A tryptophan, set in a β-strand with helices nearby, is the most distinctive residue of this site on endopeptidase La, the Lon protease of Enterobacteriaceae. The binder is a nanobody of 126 residues, and the target sequence may represent just one domain of the enzyme.

Target: MDGDSASMAELCALISALANVPINQSIAITGSVDQFGRVQPVGGLNEKIEGFFTICQQRGLTGKQGVIIPAANVRHLSLSHELRQAVAENQFAIWAIDDITEALPMLTQLMWDGEGQTLRQTIQERIAQATQQETRHRFPWPLRWLGGTSSN

Starting nanobody: QVQLQESGGGLVQAGGSLRLSCAASGGTFGISIMAWFRQAPGKAREFAAGINVRDGSTDYEDSVKGRFTISRDNAKNTMYLQMNSLKPEDTAVYYCAAVDYITARPFRSEDLYIYWGKGTQVTVSS

Modelled complex:
């Protein structure tokens, strides 16, 4: 979409930082996302995929490496025979997504929401802890009672 | 090059069942997603059901959910659509579609599928 989209990679990095969880370094992600979380196509897709594939080959293909791309870009794929062979042999993957929340479990091992420990819950807990630590001063309650004690 | 061949269409009375087959051949190494689309007379082609052949995940259009079941036989490179409790509005040409070298949930947009069969007619009489 025009004007209001953001990089999926930047959004995932922000979520990783807020939740203090690592991002899977075997998976690259390219594409943009609009204000509703819907994934948008990007240019230069084939070059980005081939570039990451080359890096992975240099390090050794593990069978867990791959690239997440916008579903709308699938029709734009024009990949080398070598890369297509690696995908067919399960040595490299290309994942097409429509919504950014599809990428999060692949990158962080946590769902955005739902049951169990989620990214949303983790971020909420970290914000609550920071707020609680900020307002929870160790202070003798008689001082507030006498004009200065805060409780906690 | 991947070729898809549908079969199993025909005439059936309302309430009946049919099983469609889609046989894939010609370089099927790497097919990751297969789907069924259908086109009723005078209407746009629409998604009916899809399957990721690597992890088995499925998706269904709301109007067929609970009545249609998509499945795959890995040994035969064949996808099936079991259609139960058929209604006259299920009358359409059913197309098999596929994508290789992509690992994803089944797509509902026909623009995302690279390989297509020629279609098989399903007619449900009242």
């Amino acid at each position: 979409m025009d004007g209001d989209s953001a990089s999926m990679a930047e959004l995932c990095a922000l979520i990783s930082a807020l939740a203090n969880v690592p991002i899977n370094q075997s998976i690259a992600i390219t594409g943009s996302v609009d204000q509703f979380g819907r994934v948008q196509p990007v240019g230069g897709l084939n070059e980005k995929i081939e570039g990451f594939f080359t890096i992975c080959q240099q390090r050794g293909l593990t069978g867990k490496q791959g690239v997440i791309i916008p579903a709308a870009n699938v029709r734009h794929l024009s990949l080398s025979h070598e890369l297509r062979q690696a995908v067919a042999e399960n040595q490299f993957a290309i994942w097409a997504i429509d919504d950014i929340t599809e990428a999060l479990p692949m990158l962080t091992q946590l769902m955005w929401d739902g049951e169990g420990q989620t990214l949303r819950q983790t971020i909420q807990e970290r914000i609550a802890q920071a707020t609680q630590q900020e307002t929870r001063h160790r202070f003798p309650w008689p001082l507030r009672w006498l004009g200065g004690t805060s409780s906690n | 090059q991947v070729q898809l061949q549908e079969s199993g269409g025909g005439l059936v009375q309302a309430g009946g069942s049919l099983r469609l087959s889609c046989a894939a051949s010609g370089g099927t190494f790497g097919i990751s997603i297969m789907a069924w689309f259908r086109q009723a007379p005078g209407k746009a082609r629409e998604f009916a059901a899809g399957i990721n052949v690597r992890d088995g995940s499925t998706d269904y259009e709301d109007s067929v959910k609970g009545r249609f079941t998509i499945s795959r036989d890995n040994a035969k490179n064949t996808m099936y659509l079991q259609m139960n409790s058929l209604k006259p509005e299920d009358t359409a040409v059913y197309y098999c579609a596929a994508v290789d070298y992509i690992t994803a949930r089944p797509f509902r947009s026909e623009d995302l599928y690279i390989y297509w069969g020629k279609g098989t007619q399903v007619t449900v009489s009242s």

All structures here are predictions, and effects on binding are judged from the modelled interfaces, not measured. Residues are numbered sequentially along each chain, not by an antibody scheme. Each mutant is made from, and compared with, the template, meaning the best design so far. The first template is the starting nanobody, which the prediction cannot place on the target with confidence.

Tyr101→Arg, in the nanobody's CDR3, scores below the template. The substitution exchanges an aromatic ring for a flexible, positively charged side chain. Neither version has a reliable placement on the target, so no contact can account for the drop. Tyr101 stays.

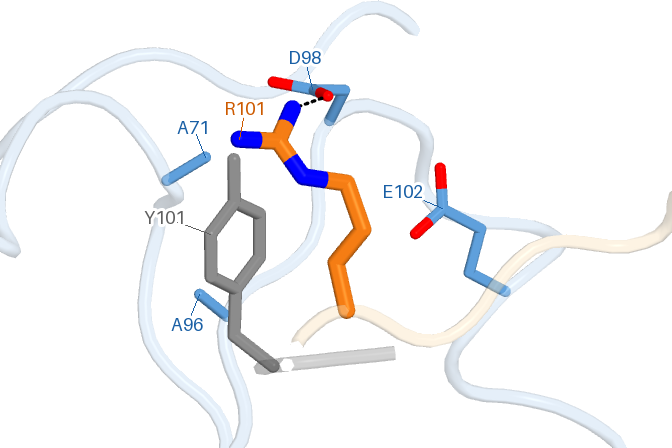
Tyr101→Arg near target Ala71, Ala96, Asp98 and Glu102, with the old binder laid onto the new pose and, as in all close-ups, the old side chain gray, the new one orange and target residues blue. Dashes in these pictures mark polar contacts in a single prediction; only those that persist from model to model count as bonds in the text.

Gly30→Ser, in CDR1, leaves predicted binding about the same. Serine adds a hydroxyl and restricts the backbone more than glycine does, but the complex remains too uncertain to interpret. The substitution is not carried forward.

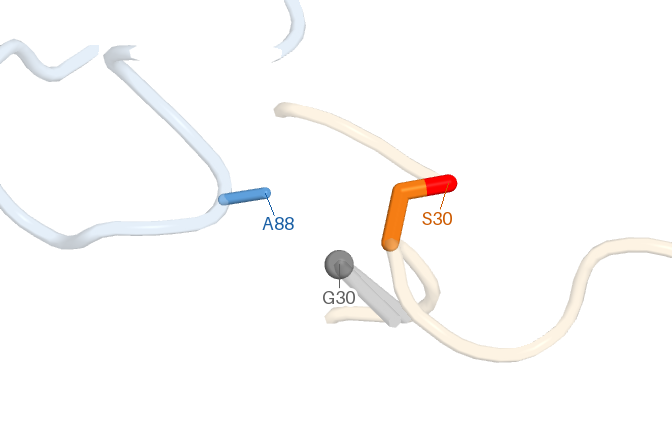
Gly30→Ser, shown with target Ala88.

Ala104→Ser, in CDR3, is predicted to improve binding. The nanobody now settles into a defined position, with Ser104 hydrogen bonding to the backbone of target Ala96, in the strand that carries Trp95. Serine is little more than alanine with a hydroxyl, so it plausibly satisfies a polar backbone group without needing much extra room. This mutant becomes the template.

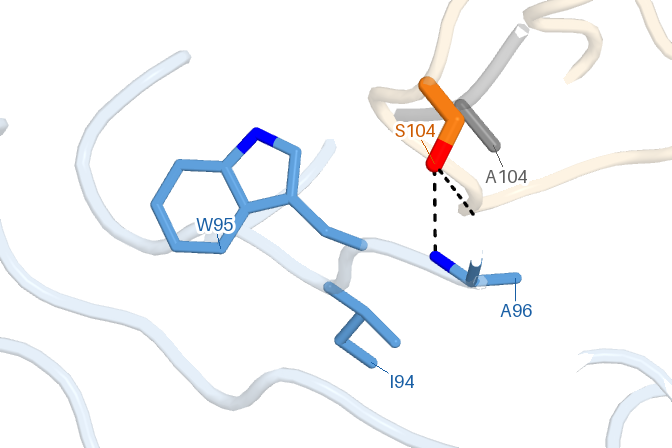
Ala104→Ser beside target Ile94, Trp95 and Ala96.

With Tyr101→Leu, predicted binding is essentially unchanged. The tyrosine lies against target Arg84 and Val87, both helical residues. Leucine keeps those contacts and also reaches target Leu77, while nanobody Asp100 gains a salt bridge to Arg84. These additions bring no net benefit, but the result suggests that a nonpolar surface is enough here, without the ring or its hydroxyl. The template keeps tyrosine.

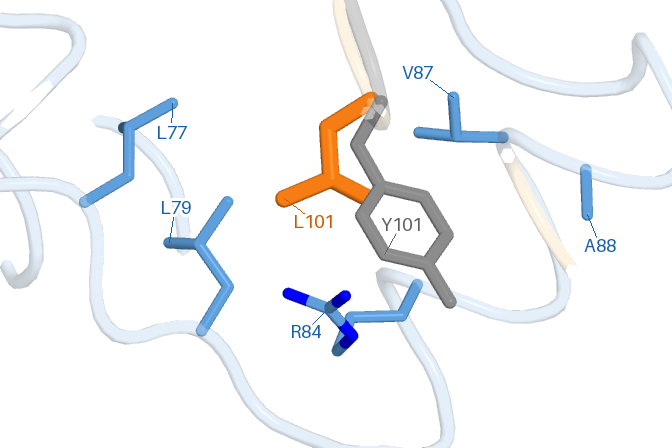
Tyr101→Leu among target Leu77, Leu79, Arg84, Val87 and Ala88.

The CDR2 mutant Arg54→Ala is a poorer predicted binder. In the template, Arg54 hydrogen bonds to the backbone of target Val87. Alanine's methyl group cannot replace that bond, and the mutant no longer docks convincingly. At this stage the long side chain may help steady the complex, and it is retained.

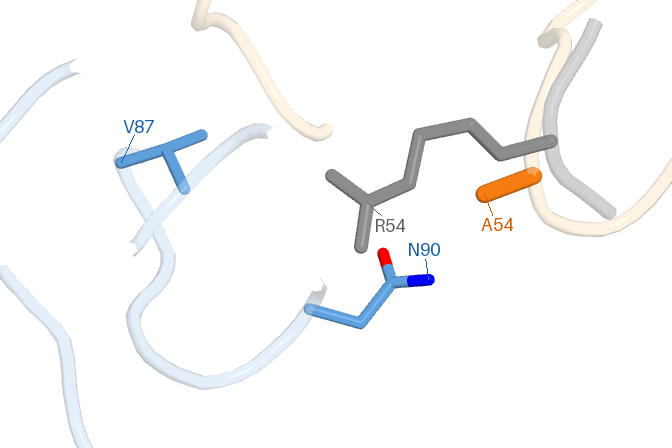
Arg54→Ala, shown with target Val87 and Asn90.

Pro106→Asn, in CDR3, makes predicted binding far stronger. Proline has no consistent contact with the target, whereas asparagine rests against target Glu102 and hydrogen bonds to it. The rest of the loop adjusts too. Nanobody Ile102 reaches target Leu77, Thr103 forms a backbone-to-backbone hydrogen bond with target Ala96, and Ser109 hydrogen bonds to target Asp98. In exchange, Thr103 gives up its contact with Ala93 and a hydrogen bond to the Ile94 backbone, and nanobody Phe107 leaves Ala96.

The gain probably has more than one source. The amide offers a donor to an acidic patch, and removing proline's ring may free CDR3 to lie better along the target strand. The template now carries Ser104 and Asn106.

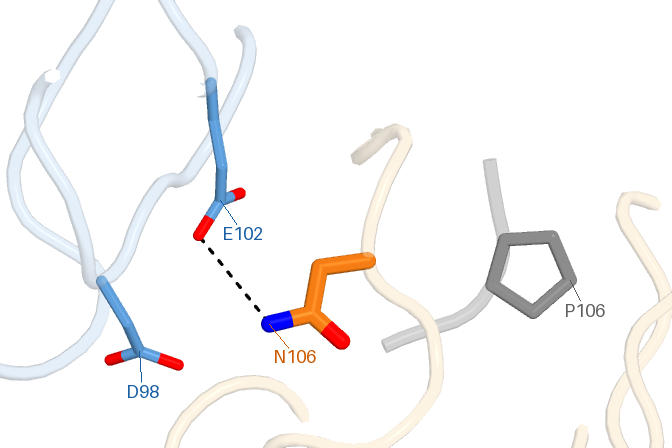
Pro106→Asn near target Asp98 and Glu102, with the old binder laid onto the new pose.

Ser109→Asn, also in CDR3, scores level with the template. Asparagine preserves serine's hydrogen bond to target Asp98 and adds some packing against it. Elsewhere, nanobody Ile102 loses touch with target Leu77, and nanobody Asp111 moves away from both Ala71 and the like-charged Asp98. Either small polar side chain seems able to serve the aspartate, and serine remains.

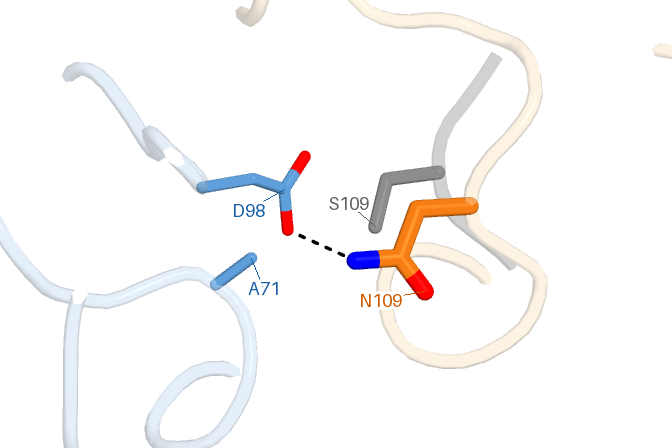
Ser109→Asn beside target Ala71 and Asp98.

Ile102→Asn is predicted to impair binding severely. This CDR3 isoleucine nestles against target Val74, Leu77 and Ile94, a nonpolar patch assembled from a helix, a loop and the strand. With asparagine, the prediction finds no dependable binding position. The two side chains are similar in size, so polarity is the likely problem: an amide would have to shed water to enter a patch whose side chains offer it no hydrogen bonds. Ile102 is kept.

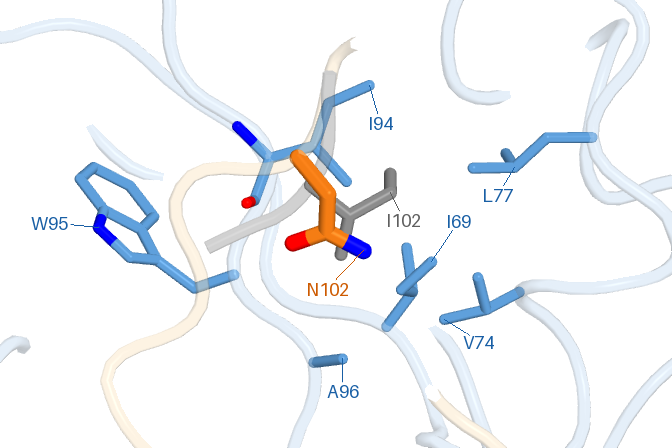
Ile102→Asn among target Ile69, Val74, Leu77, Ile94, Trp95 and Ala96.

The Asn106→Arg mutant is predicted to bind more weakly. Arginine still touches target Glu102, but it loses asparagine's hydrogen bond and forms no salt bridge in its place. Nanobody Ser109 also loses its hydrogen bond to target Asp98, and relief of the like-charge approach between nanobody Asp111 and Asp98 does not compensate. A positive charge looks attractive beside two acids, yet this position apparently favors a short donor that fits the local geometry. Asn106 stays.

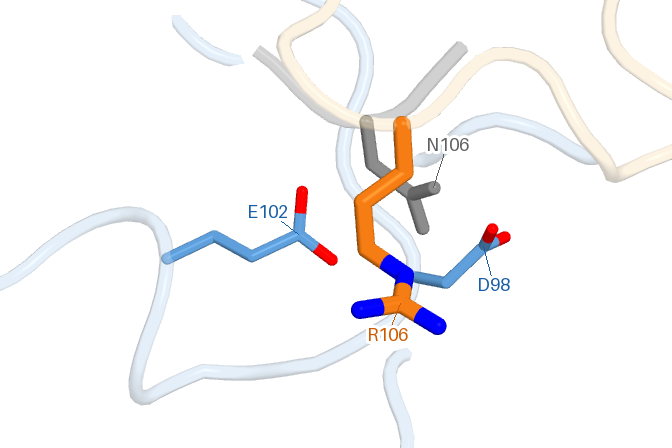
Asn106→Arg, shown with target Asp98 and Glu102.

Thr103→Lys, in CDR3, gives a better predicted binder. In the current template, Thr103 pairs its backbone with those of target Ile94 and Ala96 and leans on Trp95. Lysine preserves all of this and extends the packing to target Ala93, while nanobody Asp111 no longer sits close to the like-charged Asp98. Lysine forms no salt bridge here, so the benefit may come from its long hydrocarbon stem lying across the strand and the tryptophan. Lys103 joins Ser104 and Asn106 in the template.

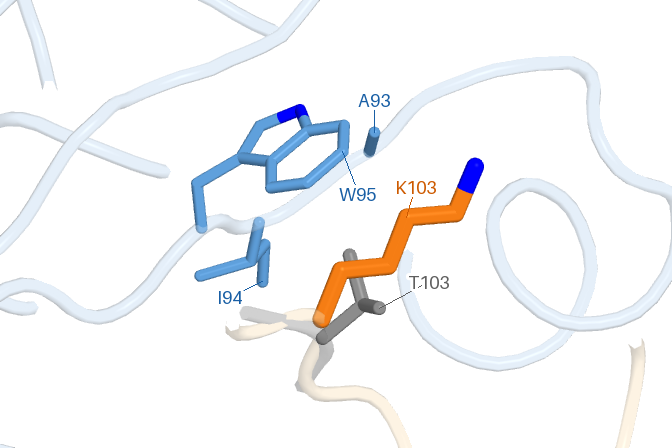
Thr103→Lys beside target Ala93, Ile94 and Trp95.

Phe29→Ile, in CDR1, has no appreciable effect on predicted binding. The phenylalanine ring touches target Ala88, while the shorter isoleucine makes no lasting contact. Nanobody Asp111 also loses its salt bridge to target Arg75 and comes near Asp98 again. Since these losses cost so little, the Ala88 contact looks peripheral. The template is unchanged.

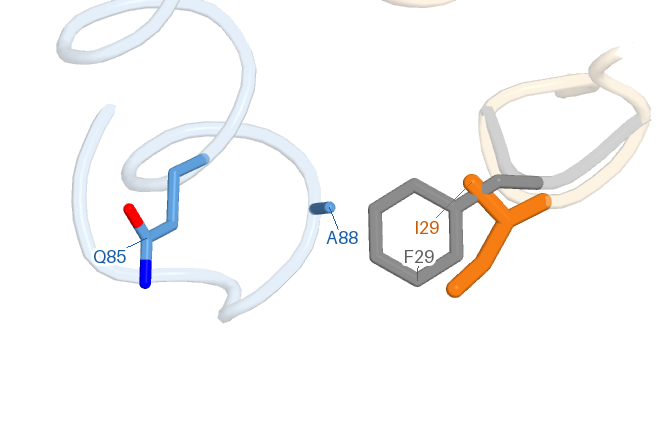
Phe29→Ile near target Gln85 and Ala88.

Ser32→Thr scores about the same as the template. Neither side chain at this CDR1 position engages the target consistently, so the added methyl group has nothing there to act on. Serine is retained.

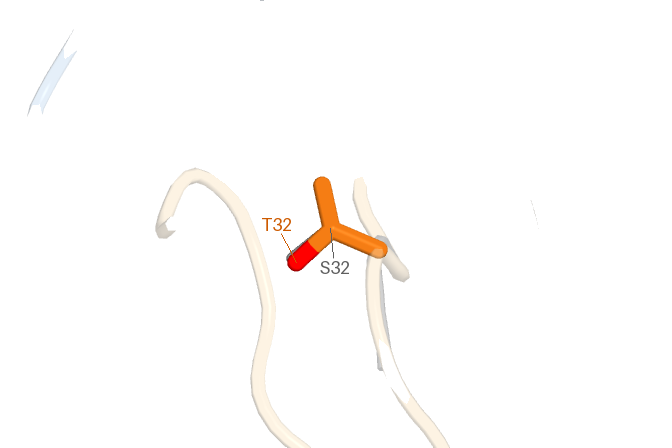
Ser32→Thr, with no target residue close enough to be drawn.

Phe29→Ser is a comparable predicted binder to the template. As with isoleucine, the contact with target Ala88 disappears, along with the salt bridge between nanobody Asp111 and target Arg75. Aromatic, aliphatic and small polar side chains thus all fare alike at position 29, which suggests that neither interaction contributes much. Phe29 stays.

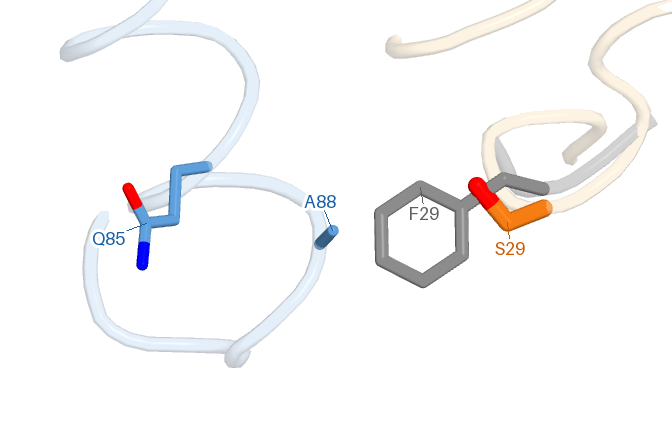
Phe29→Ser near target Gln85 and Ala88.

For Lys103→Tyr, predicted binding is weaker. Tyrosine maintains the backbone hydrogen bonds to target Ile94 and Ala96 but loses lysine's packing against Ala93 and Trp95. One might expect an aromatic ring to stack on the tryptophan, but the model shows no such contact. Threonine, lysine and tyrosine all support the backbone pairing, so what separates them may be how well the side chain covers the strand, and flexible lysine does this best. It remains in the template.

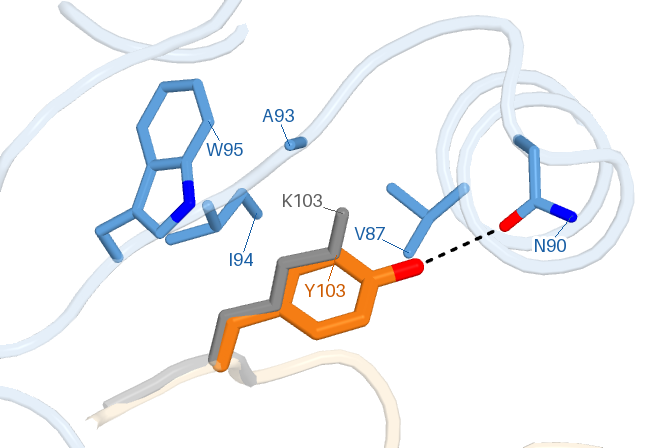
Lys103→Tyr among target Val87, Asn90, Ala93, Ile94 and Trp95.

Tyr101→Pro scores far below the template. Tyrosine's contacts with target Arg84 and Val87 give way to a complex that cannot be placed with any assurance. Leucine was tolerated here on an earlier template, so loss of the aromatic ring is unlikely to be the whole explanation. Proline has less reach, lacks a backbone NH and constrains the chain just before Ile102 and Lys103, which could distort the segment that meets the target strand. Tyrosine is kept.

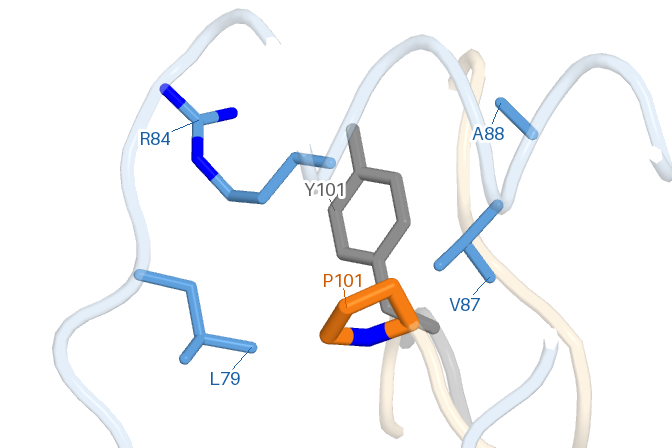
Tyr101→Pro among target Leu79, Arg84, Val87 and Ala88.

Leu112→Arg, in CDR3, is predicted to impair binding. Leucine only grazes target Val74 and Ala96, whereas arginine presses against Ala71 and Ala96 and forms a salt bridge with Asp98. However, nanobody Ser104 loses its hydrogen bond to the Ala96 backbone, Ser109 loses its bond to Asp98, and Asp111 slips off target Ala72. The bulky newcomer appears to compete for partners that the serines already engage, so a residue can gain contacts while the interface as a whole suffers. Leu112 stays.

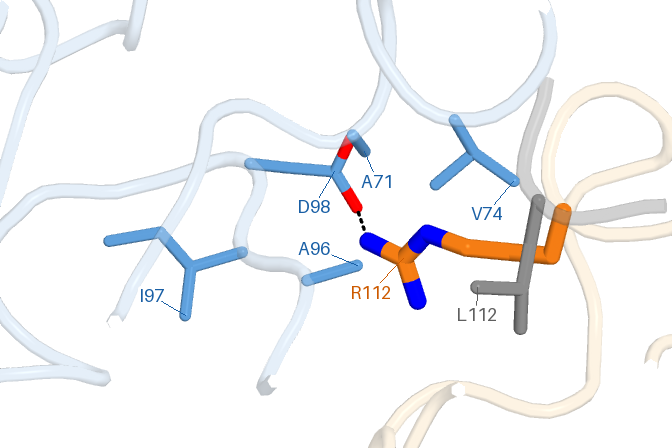
Leu112→Arg among target Ala71, Val74, Ala96, Ile97 and Asp98.

Arg54→Lys leaves predicted binding where it was. In the present template, this CDR2 arginine merely brushes target Ala88 and Asn90, and its earlier hydrogen bond to Val87 is absent. Lysine keeps the charge but makes no persistent contact. The salt bridge from nanobody Asp111 to target Arg75 is again lost without evident cost. The substitution is not adopted.

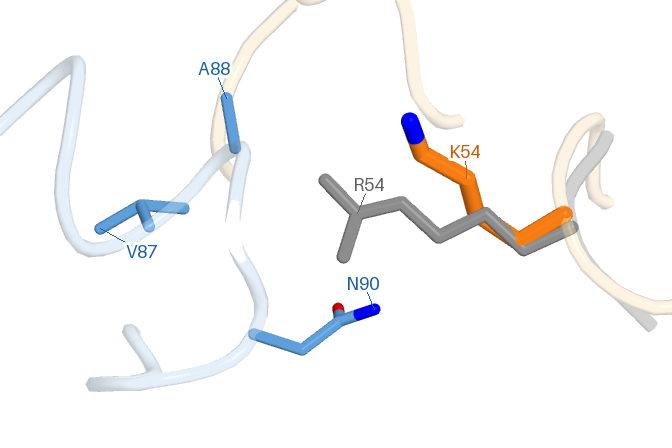
Arg54→Lys near target Val87, Ala88 and Asn90.

With Arg54→Leu, predicted binding is neither stronger nor weaker. Leucine removes the charge and gives up arginine's faint contacts with the target, so this template seems to need neither. The earlier drop with alanine may reflect a template that depended more on CDR2, or alanine's small size; these mutants cannot separate the two explanations. Arginine remains.

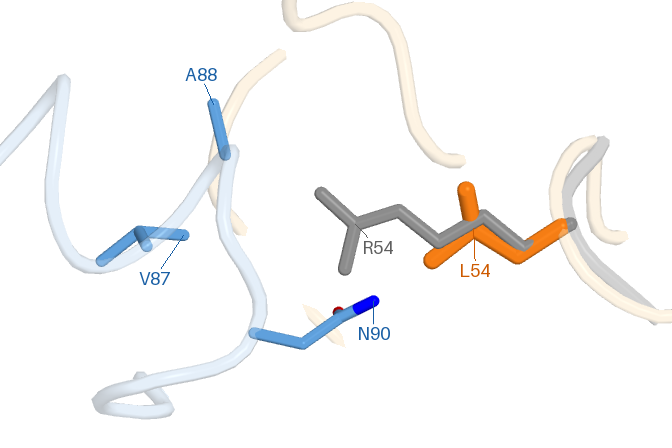
Arg54→Leu near target Val87, Ala88 and Asn90.

The best design overall is Thr103→Lys + Ala104→Ser + Pro106→Asn, with every substitution in CDR3. It is predicted to bind far more tightly than the starting nanobody, and its interface is modelled with confidence.

Final nanobody: QVQLQESGGGLVQAGGSLRLSCAASGGTFGISIMAWFRQAPGKAREFAAGINVRDGSTDYEDSVKGRFTISRDNAKNTMYLQMNSLKPEDTAVYYCAAVDYIKSRNFRSEDLYIYWGKGTQVTVSS

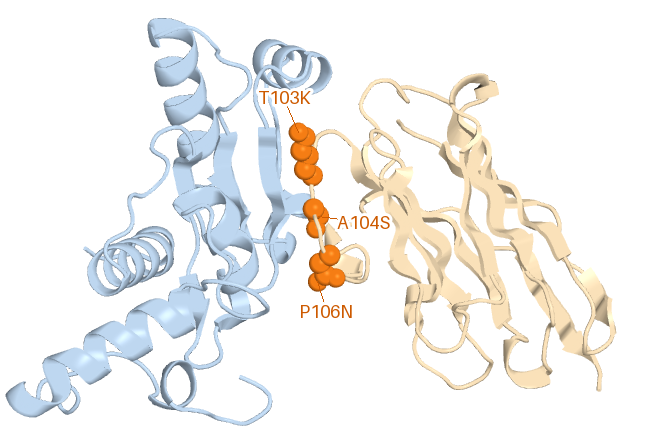
The whole final complex, with the target pale blue, the nanobody pale orange and the side chains that differ from the start shown as orange spheres.

The predictions favor a binder that lays CDR3 along the target strand from Ala93 to Ala96. Nanobody position 103 pairs with the backbone of target Ile94 and Ala96 and does best with a long, flexible side chain, lysine, across Ala93 and Trp95. Position 102 wants a hydrophobe such as isoleucine for target Val74, Leu77 and Ile94. Position 101 accepts tyrosine or leucine against target Arg84 and Val87.

Beyond this nonpolar core, the models favor small, neutral hydrogen-bond donors. Serine at 104 addresses the Ala96 backbone, and serine or asparagine at 109 addresses target Asp98. Asparagine at 106 serves the same acidic patch, bonding to Glu102 when first introduced and to Asp98 in the final model. Nanobody Asp111 and Ile114 cover the target helix running from Ala71 to Arg75, although the salt bridge to Arg75 appears dispensable. Positions 29 and 32 tolerate the changes tried, as does 54 with lysine or leucine once CDR3 is well seated.

The predictions disfavor proline at 101 or 106, a polar amide at 102, tyrosine at 103, and arginine at 101, 106 or 112. Near the target's acidic residues, preserving well-placed hydrogen bonds is expected to help binding more than adding an opposite charge.